# Reading a nanobody interface on ribosomal protein bS20

The starting design is a 120-residue nanobody that lies against a helical face of bS20, a protein of the bacterial small ribosomal subunit.

Target sequence: MANHKQAEKRNRQRIKRRSRNLRHLSTMRTYMKRVRRALAARQLDEAKEALPQAITAIGKAASKGVVHRNTAARYISRLTLAVNGASAD

Starting design: EVQLVESGGGLVKPGGSLRLSCAASGFIYKSLFEAWFRQAPGKEREFVSAILKSGIMLYADSVKGRFTISRDNAKNSLYLQMNSLRAEDTAVYYCAAIEGNWRKMVPLYWGQGTLVTVSS

Backbone model:
Amino acid sequence: MANHKQAEKRNRQRIKRRSRNLRHLSTMRTYMKRVRRALAARQLDEAKEALPQAITAIGKAASKGVVHRNTAARYISRLTLAVNGASAD
Amino acid sequence: EVQLVESGGGLVKPGGSLRLSCAASGFIYKSLFEAWFRQAPGKEREFVSAILKSGIMLYADSVKGRFTISRDNAKNSLYLQMNSLRAEDTAVYYCAAIEGNWRKMVPLYWGQGTLVTVSS
Repeated sequence: MANHKQAEKRNRQRIKRRSRNLRHLSTMRTYMKRVRRALAARQLDEAKEALPQAITAIGKAASKGVVHRNTAARYISRLTLAVNGASAD
Repeated sequence: EVQLVESGGGLVKPGGSLRLSCAASGFIYKSLFEAWFRQAPGKEREFVSAILKSGIMLYADSVKGRFTISRDNAKNSLYLQMNSLRAEDTAVYYCAAIEGNWRKMVPLYWGQGTLVTVSS
């Protein structure tokens, strides 16, 4: 009886931690998608607004260990350069 | 008015070291993002390193372990220590920054660049 309640408590804590990590990933992906969609639609002002939000979300995900620093660097690089290139057009 | 001015570029032999500086003239309170990019002749500009507002430091795979990014808040300056330089590191190096105070319109500032040449 007591062992089942302890196992259920540990399982609930594991689910809560996983849910928090998925929220960080979801937020990061949402803002990255906004940048990419804005650029595809040639809406430069919207892309420029979304870029700092994406960088903030990517940085938070890396800080929490949800995304590896190498992946974070790659994402930030691609998004920043894409916005910069669209500004030159 | 904010301007970023890079310095410290020059000619160095392979295996050598250089330290790049980026001084902000004008006023940047809370940088969300400060970074180094580079552009080799005939190539597209590429990411080198960044410091985020959180203090996290990021590096491109090609420079990891050889380059170190840092910031001096008192001097309002960004640095890139480049060690074990190789011919493929030859490029114009650019400083970039995004201010953290602007929510709707976020200025992305670029410096004019400083040339680093790694050659025998």

Every structure and change in binding described here comes from computation, and none has been checked by experiment. Residues are numbered sequentially along each chain, not by an antibody scheme.

The binder uses its three variable loops (CDRs) and its framework. In CDR1, L32 rests on target P52, and F33 on target I55 and I76. In CDR2, L52, I56 and L58 cover a patch between target G59 and I76. In CDR3, I98 meets target L51, and L108 meets target T80. Framework residues F37, R45 and F47 lie along target A73, S77, T80 and L81, while binder K64 and W110 hydrogen-bond to target N70 and N84, respectively.

Each variant is made from the best design so far, called the working design, and compared with it. All swaps are in the binder.

## 1. L52S

As a result of L52S, much of the predicted affinity is lost. The CDR2 leucine lies against target G59 and I76, and with serine the binder has no reliable placement. Glycine leaves an open spot on a helix that leucine can cover, and serine is probably too short and polar to do so.

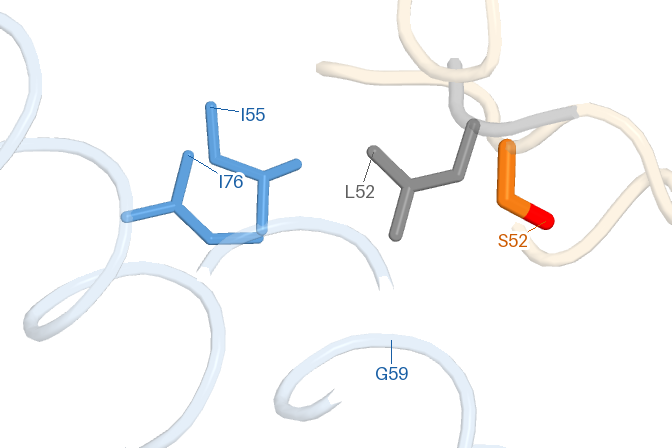
L52S beside target I55, G59 and I76, with the old side chain in gray, the new one in orange and target residues in blue. Only one of the repeated predictions is pictured each time, with dashes for its possible hydrogen bonds; the description keeps to bonds found in a majority of the models.

## 2. I98E

Predicted affinity after I98E is reduced. This CDR3 isoleucine touches target L51, whereas the glutamate variant cannot be positioned with confidence. A plausible cost is that a carboxylate must give up water to sit beside a nonpolar side chain.

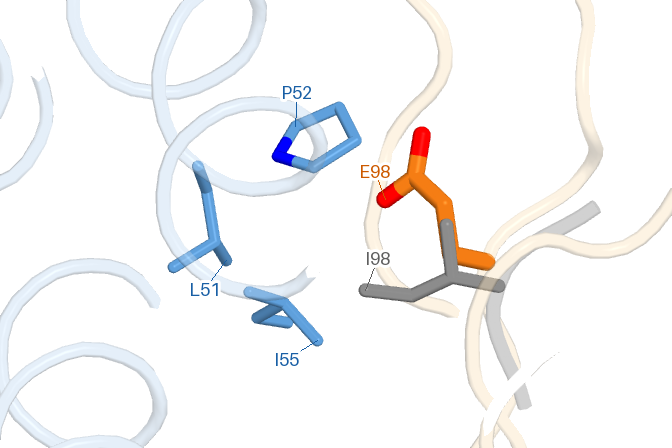
I98E with target L51, P52 and I55.

## 3. G100I

With G100I, the modelled association seems to improve greatly. Neither residue at this CDR3 position keeps a contact with the target, although binder L32 now reaches target I55. Replacing flexible glycine with a branched residue may restrict the loop to a useful shape, but contacts at the swapped position do not explain the gain. G100I enters the working design.

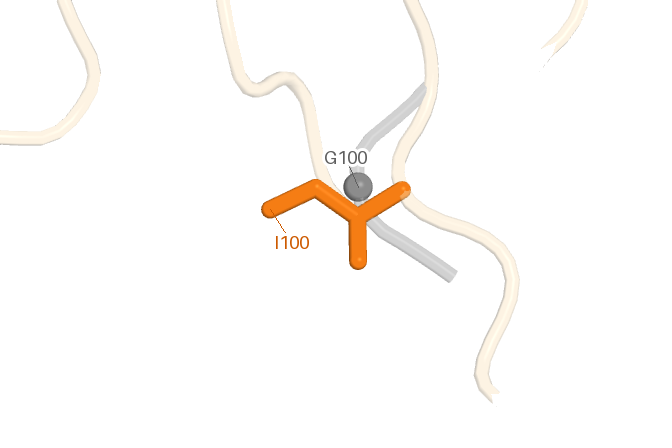
G100I, with no target residue near enough to draw.

## 4. P107N

Adding P107N is expected to make binding much weaker. The CDR3 proline has no lasting contact with the target, yet the asparagine variant finds no convincing pose. Proline's ring restricts the backbone, so its contribution may be to the shape of the loop.

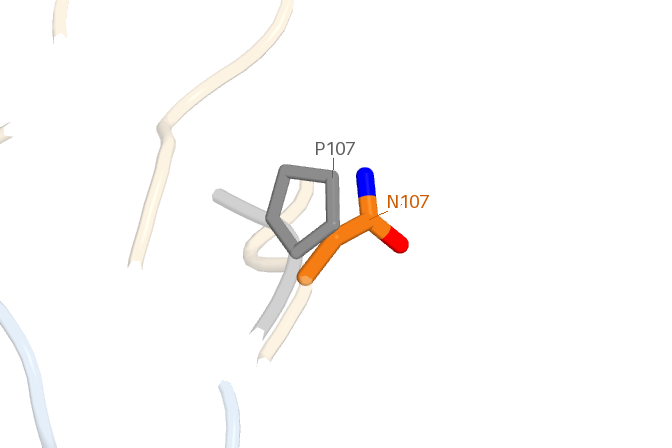
P107N, with no target residue within drawing range.

## 5. L108S

Under L108S, computed binding is far worse. Binder L108 touches target T80 in the starting design but has no steady partner in the working design, so direct contacts do not explain why the serine variant lacks a dependable pose. The leucine might help CDR3 pack against the nanobody itself.

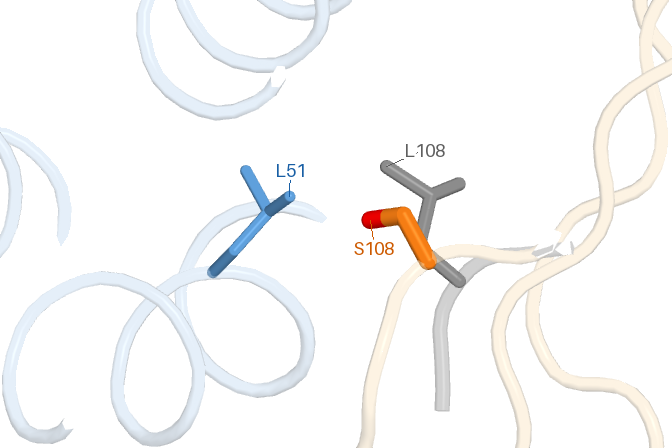
L108S with target L51.

## 6. M105R

The M105R variant is predicted to bind far worse. The CDR3 methionine only grazes target P52, and arginine holds no contact at all. The binder also shifts, and its L32 comes away from target I55. A long, charged side chain at this edge may disturb how the neighboring nonpolar surfaces meet.

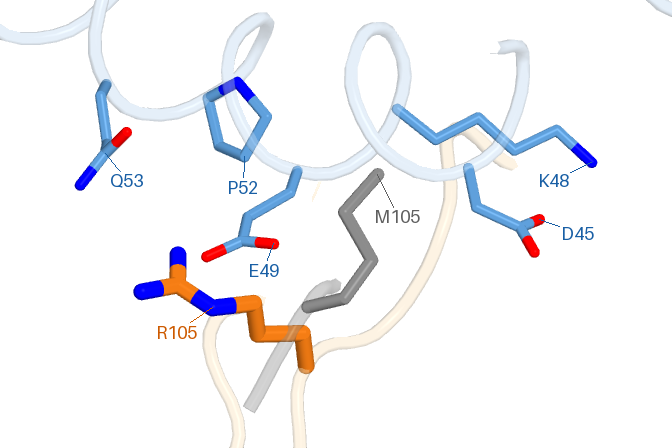
M105R among target D45, K48, E49, P52 and Q53.

## 7. I98G

As a result of I98G, a large loss of affinity is predicted. Glycine removes the side chain that meets target L51, and the binder's placement becomes uncertain. Lost nonpolar packing and a looser backbone at the base of CDR3 could both contribute.

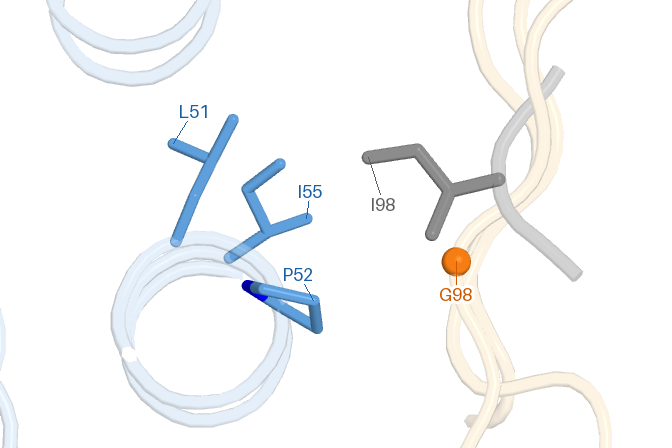
I98G beside target L51, P52 and I55.

## 8. W102D

Computed affinity after W102D is improved. Neither tryptophan nor aspartate keeps a target contact at this CDR3 position, so the contacts leave the result unexplained. Aspartate may suit a water-facing site better, or its negative charge may complement a target rich in lysine and arginine. The working design now carries G100I/W102D.

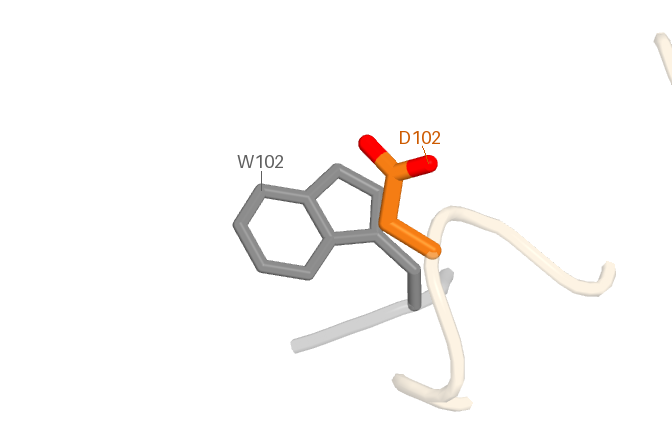
W102D, with no target residue close enough to show.

## 9. P107N

With P107N, now alongside W102D, the modelled association seems to deteriorate sharply. As before, the proline has no steady target partner and the asparagine variant has no trustworthy pose. The same result in both backgrounds supports the inference that proline matters to the loop's own structure.

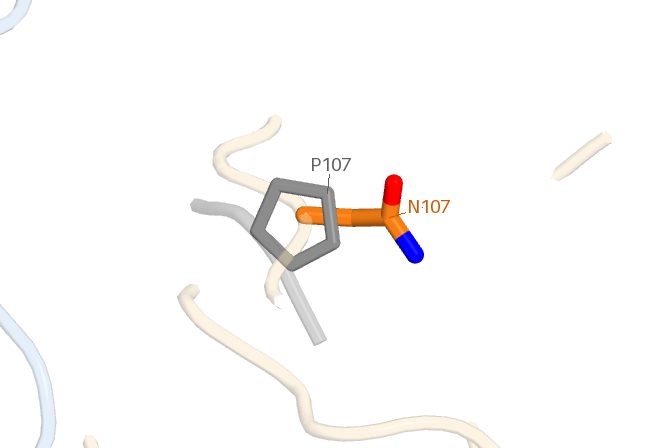
Close-up of P107N, with no target residue near enough to appear.

## 10. V106D

Adding V106D should, by prediction, make binding much weaker. The CDR3 valine just brushes target P52, whereas aspartate lies against target K48 and forms a salt bridge with it. Binder P107 also reaches target K48 and binder I98 gains target I55, while binder M105 loses target P52.

The added contacts do not account for the outcome. An exposed salt bridge often yields little because both charges are already well solvated, and here it may not repay the rearrangement of CDR3.

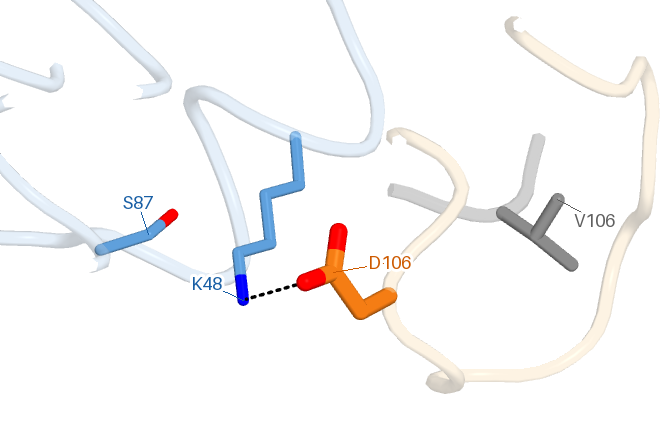
V106D with target K48 and S87, the old binder laid onto the new pose.

## 11. I56G

Under I56G, predicted binding is far worse. In the working design, this CDR2 isoleucine spans target A62, S63 and R69, and with glycine no clear binding position emerges. The side chain probably supplies a nonpolar cover for the small helix residues and the carbon stem of the arginine.

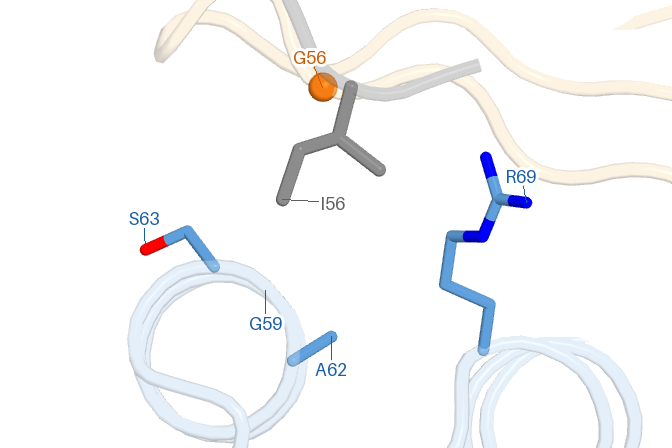
I56G with target G59, A62, S63 and R69.

## 12. L58M

The L58M variant probably binds worse, according to the prediction. The CDR2 leucine rests on target R69, A72 and A73. Methionine keeps the alanines but trades target R69 for I76. Both side chains are nonpolar and similar in size, so the difference may lie in leucine's branched shape and lower flexibility.

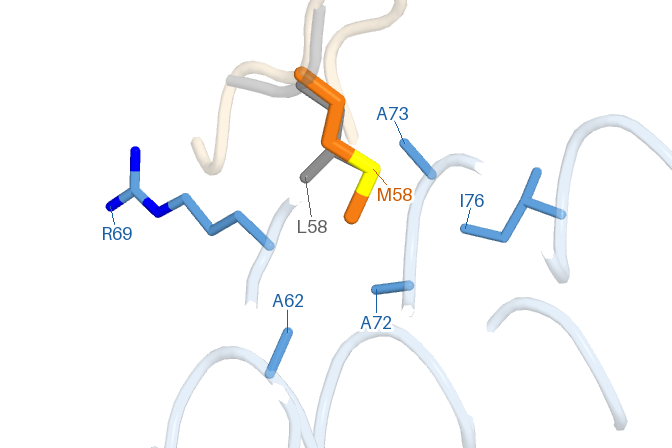
L58M among target A62, R69, A72, A73 and I76.

## 13. I98F

As a result of I98F, computed affinity falls steeply. In the current working design, binder I98 sits on target P52, and phenylalanine extends that contact to target I55. Binder L52 gains target G59, but binder W110 loses its hydrogen bond to target N84. The larger ring may win local packing at the expense of the fit elsewhere.

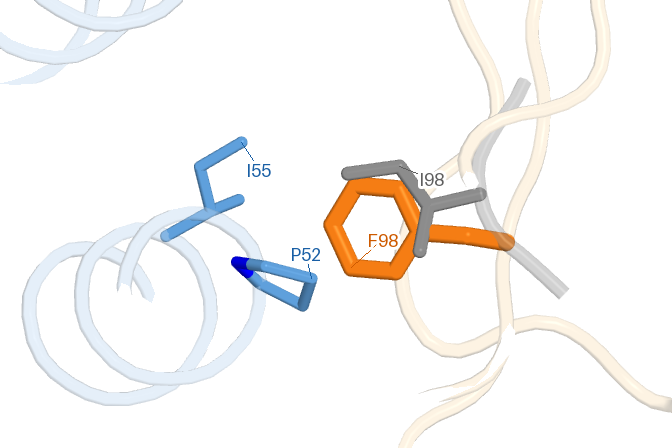
I98F beside target P52 and I55.

## 14. L58Y

Predicted affinity after L58Y is greatly reduced. Leucine's seat on target R69, A72 and A73 gives way to a complex with no well-defined arrangement. Alanines let a partner come close to the helix, which may leave too little room for tyrosine. That would also fit the milder penalty for methionine.

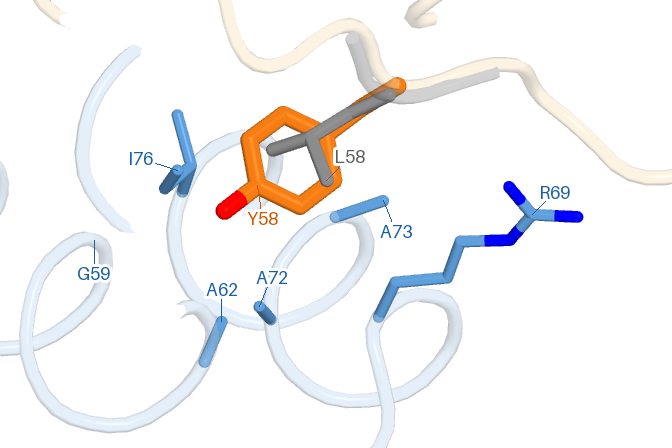
L58Y with target G59, A62, R69, A72, A73 and I76.

## 15. F33Y

With F33Y, the modelled association seems to weaken greatly. The CDR1 ring stays on target I55 and I76, and now also touches and hydrogen-bonds to target T80. Meanwhile, binder L58 loses target A72. Making room for the hydroxyl and stripping its water may cost more than the new bond returns.

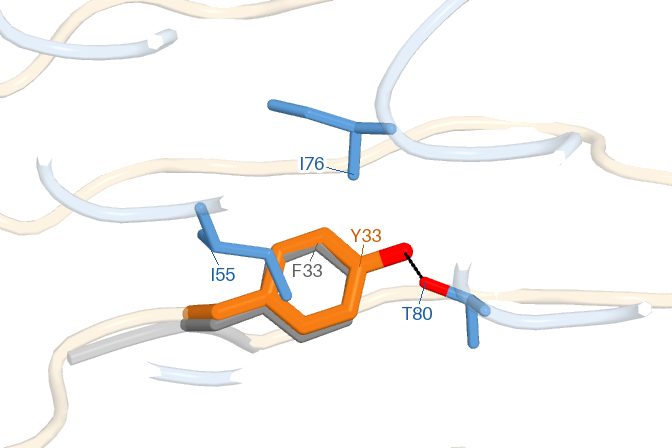
F33Y beside target I55, I76 and T80.

## 16. I56K

Adding I56K is expected to make binding far weaker. Isoleucine covers target A62, S63 and R69, but the lysine variant cannot be placed reliably. Repulsion from target R69 could contribute. Since glycine also fares badly, the simpler inference is that this site needs compact nonpolar bulk.

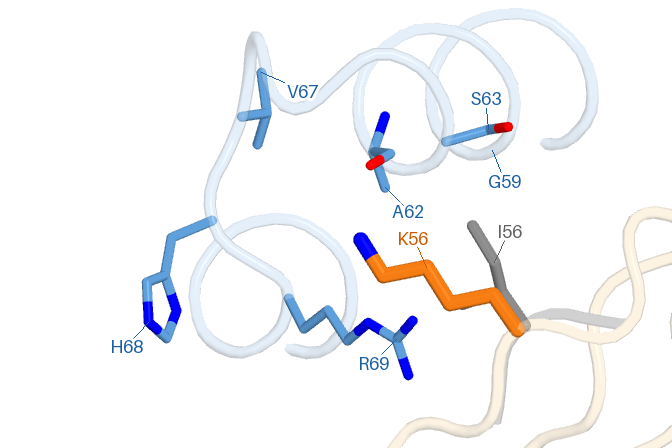
I56K laid onto the earlier design's pose, with target G59, A62, S63, V67, H68 and R69.

## 17. I98V

Under I98V, computed binding is far worse. Valine is only one carbon smaller than isoleucine, yet the contact with target P52 lapses and the binder shifts. Together with the glutamate, glycine and phenylalanine variants, this suggests a site that depends on isoleucine's particular reach and shape as well as its nonpolar character.

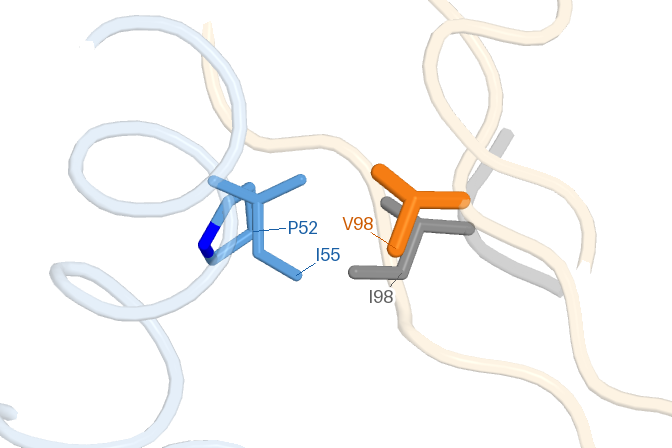
I98V with target P52 and I55.

## 18. M57E

The M57E variant is predicted to bind about equally well. The CDR2 methionine makes only glancing contact with target R69, and glutamate forms a backbone hydrogen bond to that residue. The side chain probably contributes little, unlike those of its binder neighbors I56 and L58. The working design keeps methionine.

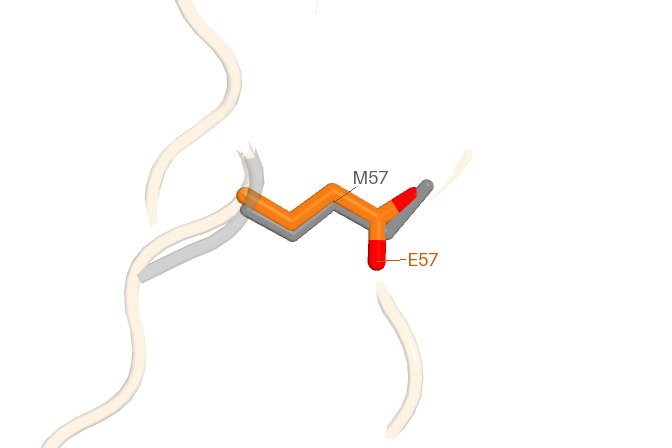
M57E, with no target residue close enough to draw.

## 19. F33R

As a result of F33R, much of the expected affinity is lost. Phenylalanine lies against target I55 and I76, and with arginine the binder has no credible pose. A charged group is probably a poor partner for these isoleucines. With the tyrosine result, this points to a preference for a wholly nonpolar side chain.

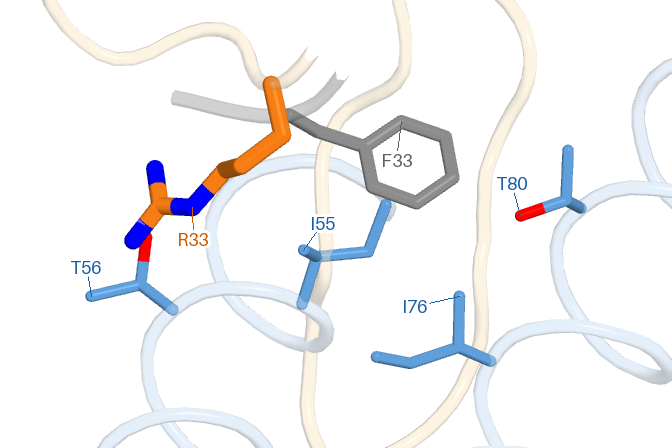
F33R laid onto the earlier design's pose, with target I55, T56, I76 and T80.

## The final design and what bS20 wants

The best design overall is G100I/W102D. It is predicted to bind far better than the start, and its modelled interface carries moderate confidence.

Final design: EVQLVESGGGLVKPGGSLRLSCAASGFIYKSLFEAWFRQAPGKEREFVSAILKSGIMLYADSVKGRFTISRDNAKNSLYLQMNSLRAEDTAVYYCAAIEINDRKMVPLYWGQGTLVTVSS

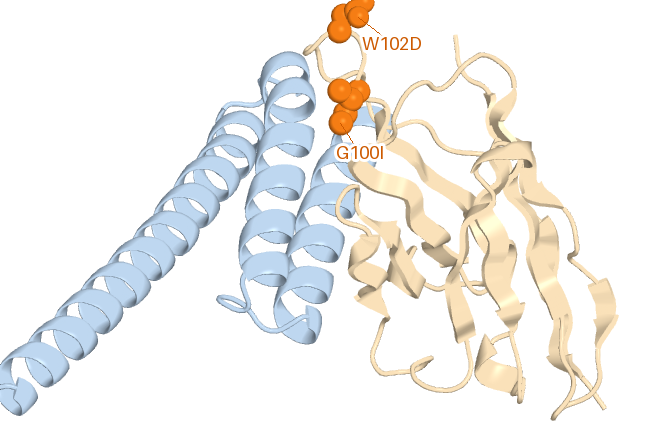
The final complex, with the target in pale blue, the binder in pale orange and the side chains changed by G100I/W102D as orange spheres.

The predictions favor closely fitted nonpolar side chains across the target's helices. In CDR1, that means L32 on target P52, I55 and T56, and the plain aromatic ring of F33 on target I55 and I76. In CDR2, they favor branched aliphatic residues: L52 on target I76, I56 on target A62, S63 and R69, and L58 on target R69, A72 and A73. In CDR3, I98 and M105 meet target P52, with isoleucine preferred over every alternative tried at 98.

The framework completes the modelled interface, with F37 on target T80 and L81, R45 on target L81, and F47 on target A73 and S77. Binder K64 and W110 keep their hydrogen bonds to target N70 and N84. No variant tests these positions.

CDR3 residues with little or no target contact matter too. The predictions favor isoleucine at 100 and aspartate at 102, along with keeping V106, P107 and L108, possibly through effects on loop shape or charge.

They disfavor shrinking the fitted side chains at binder positions 52, 56 and 98, putting aromatic rings at 58 or 98, and introducing charge at 33, 56, 98, 105 or 106. A new hydrogen bond or salt bridge is not enough reason to keep a swap: F33Y and V106D make such bonds, and both are predicted to bind far worse.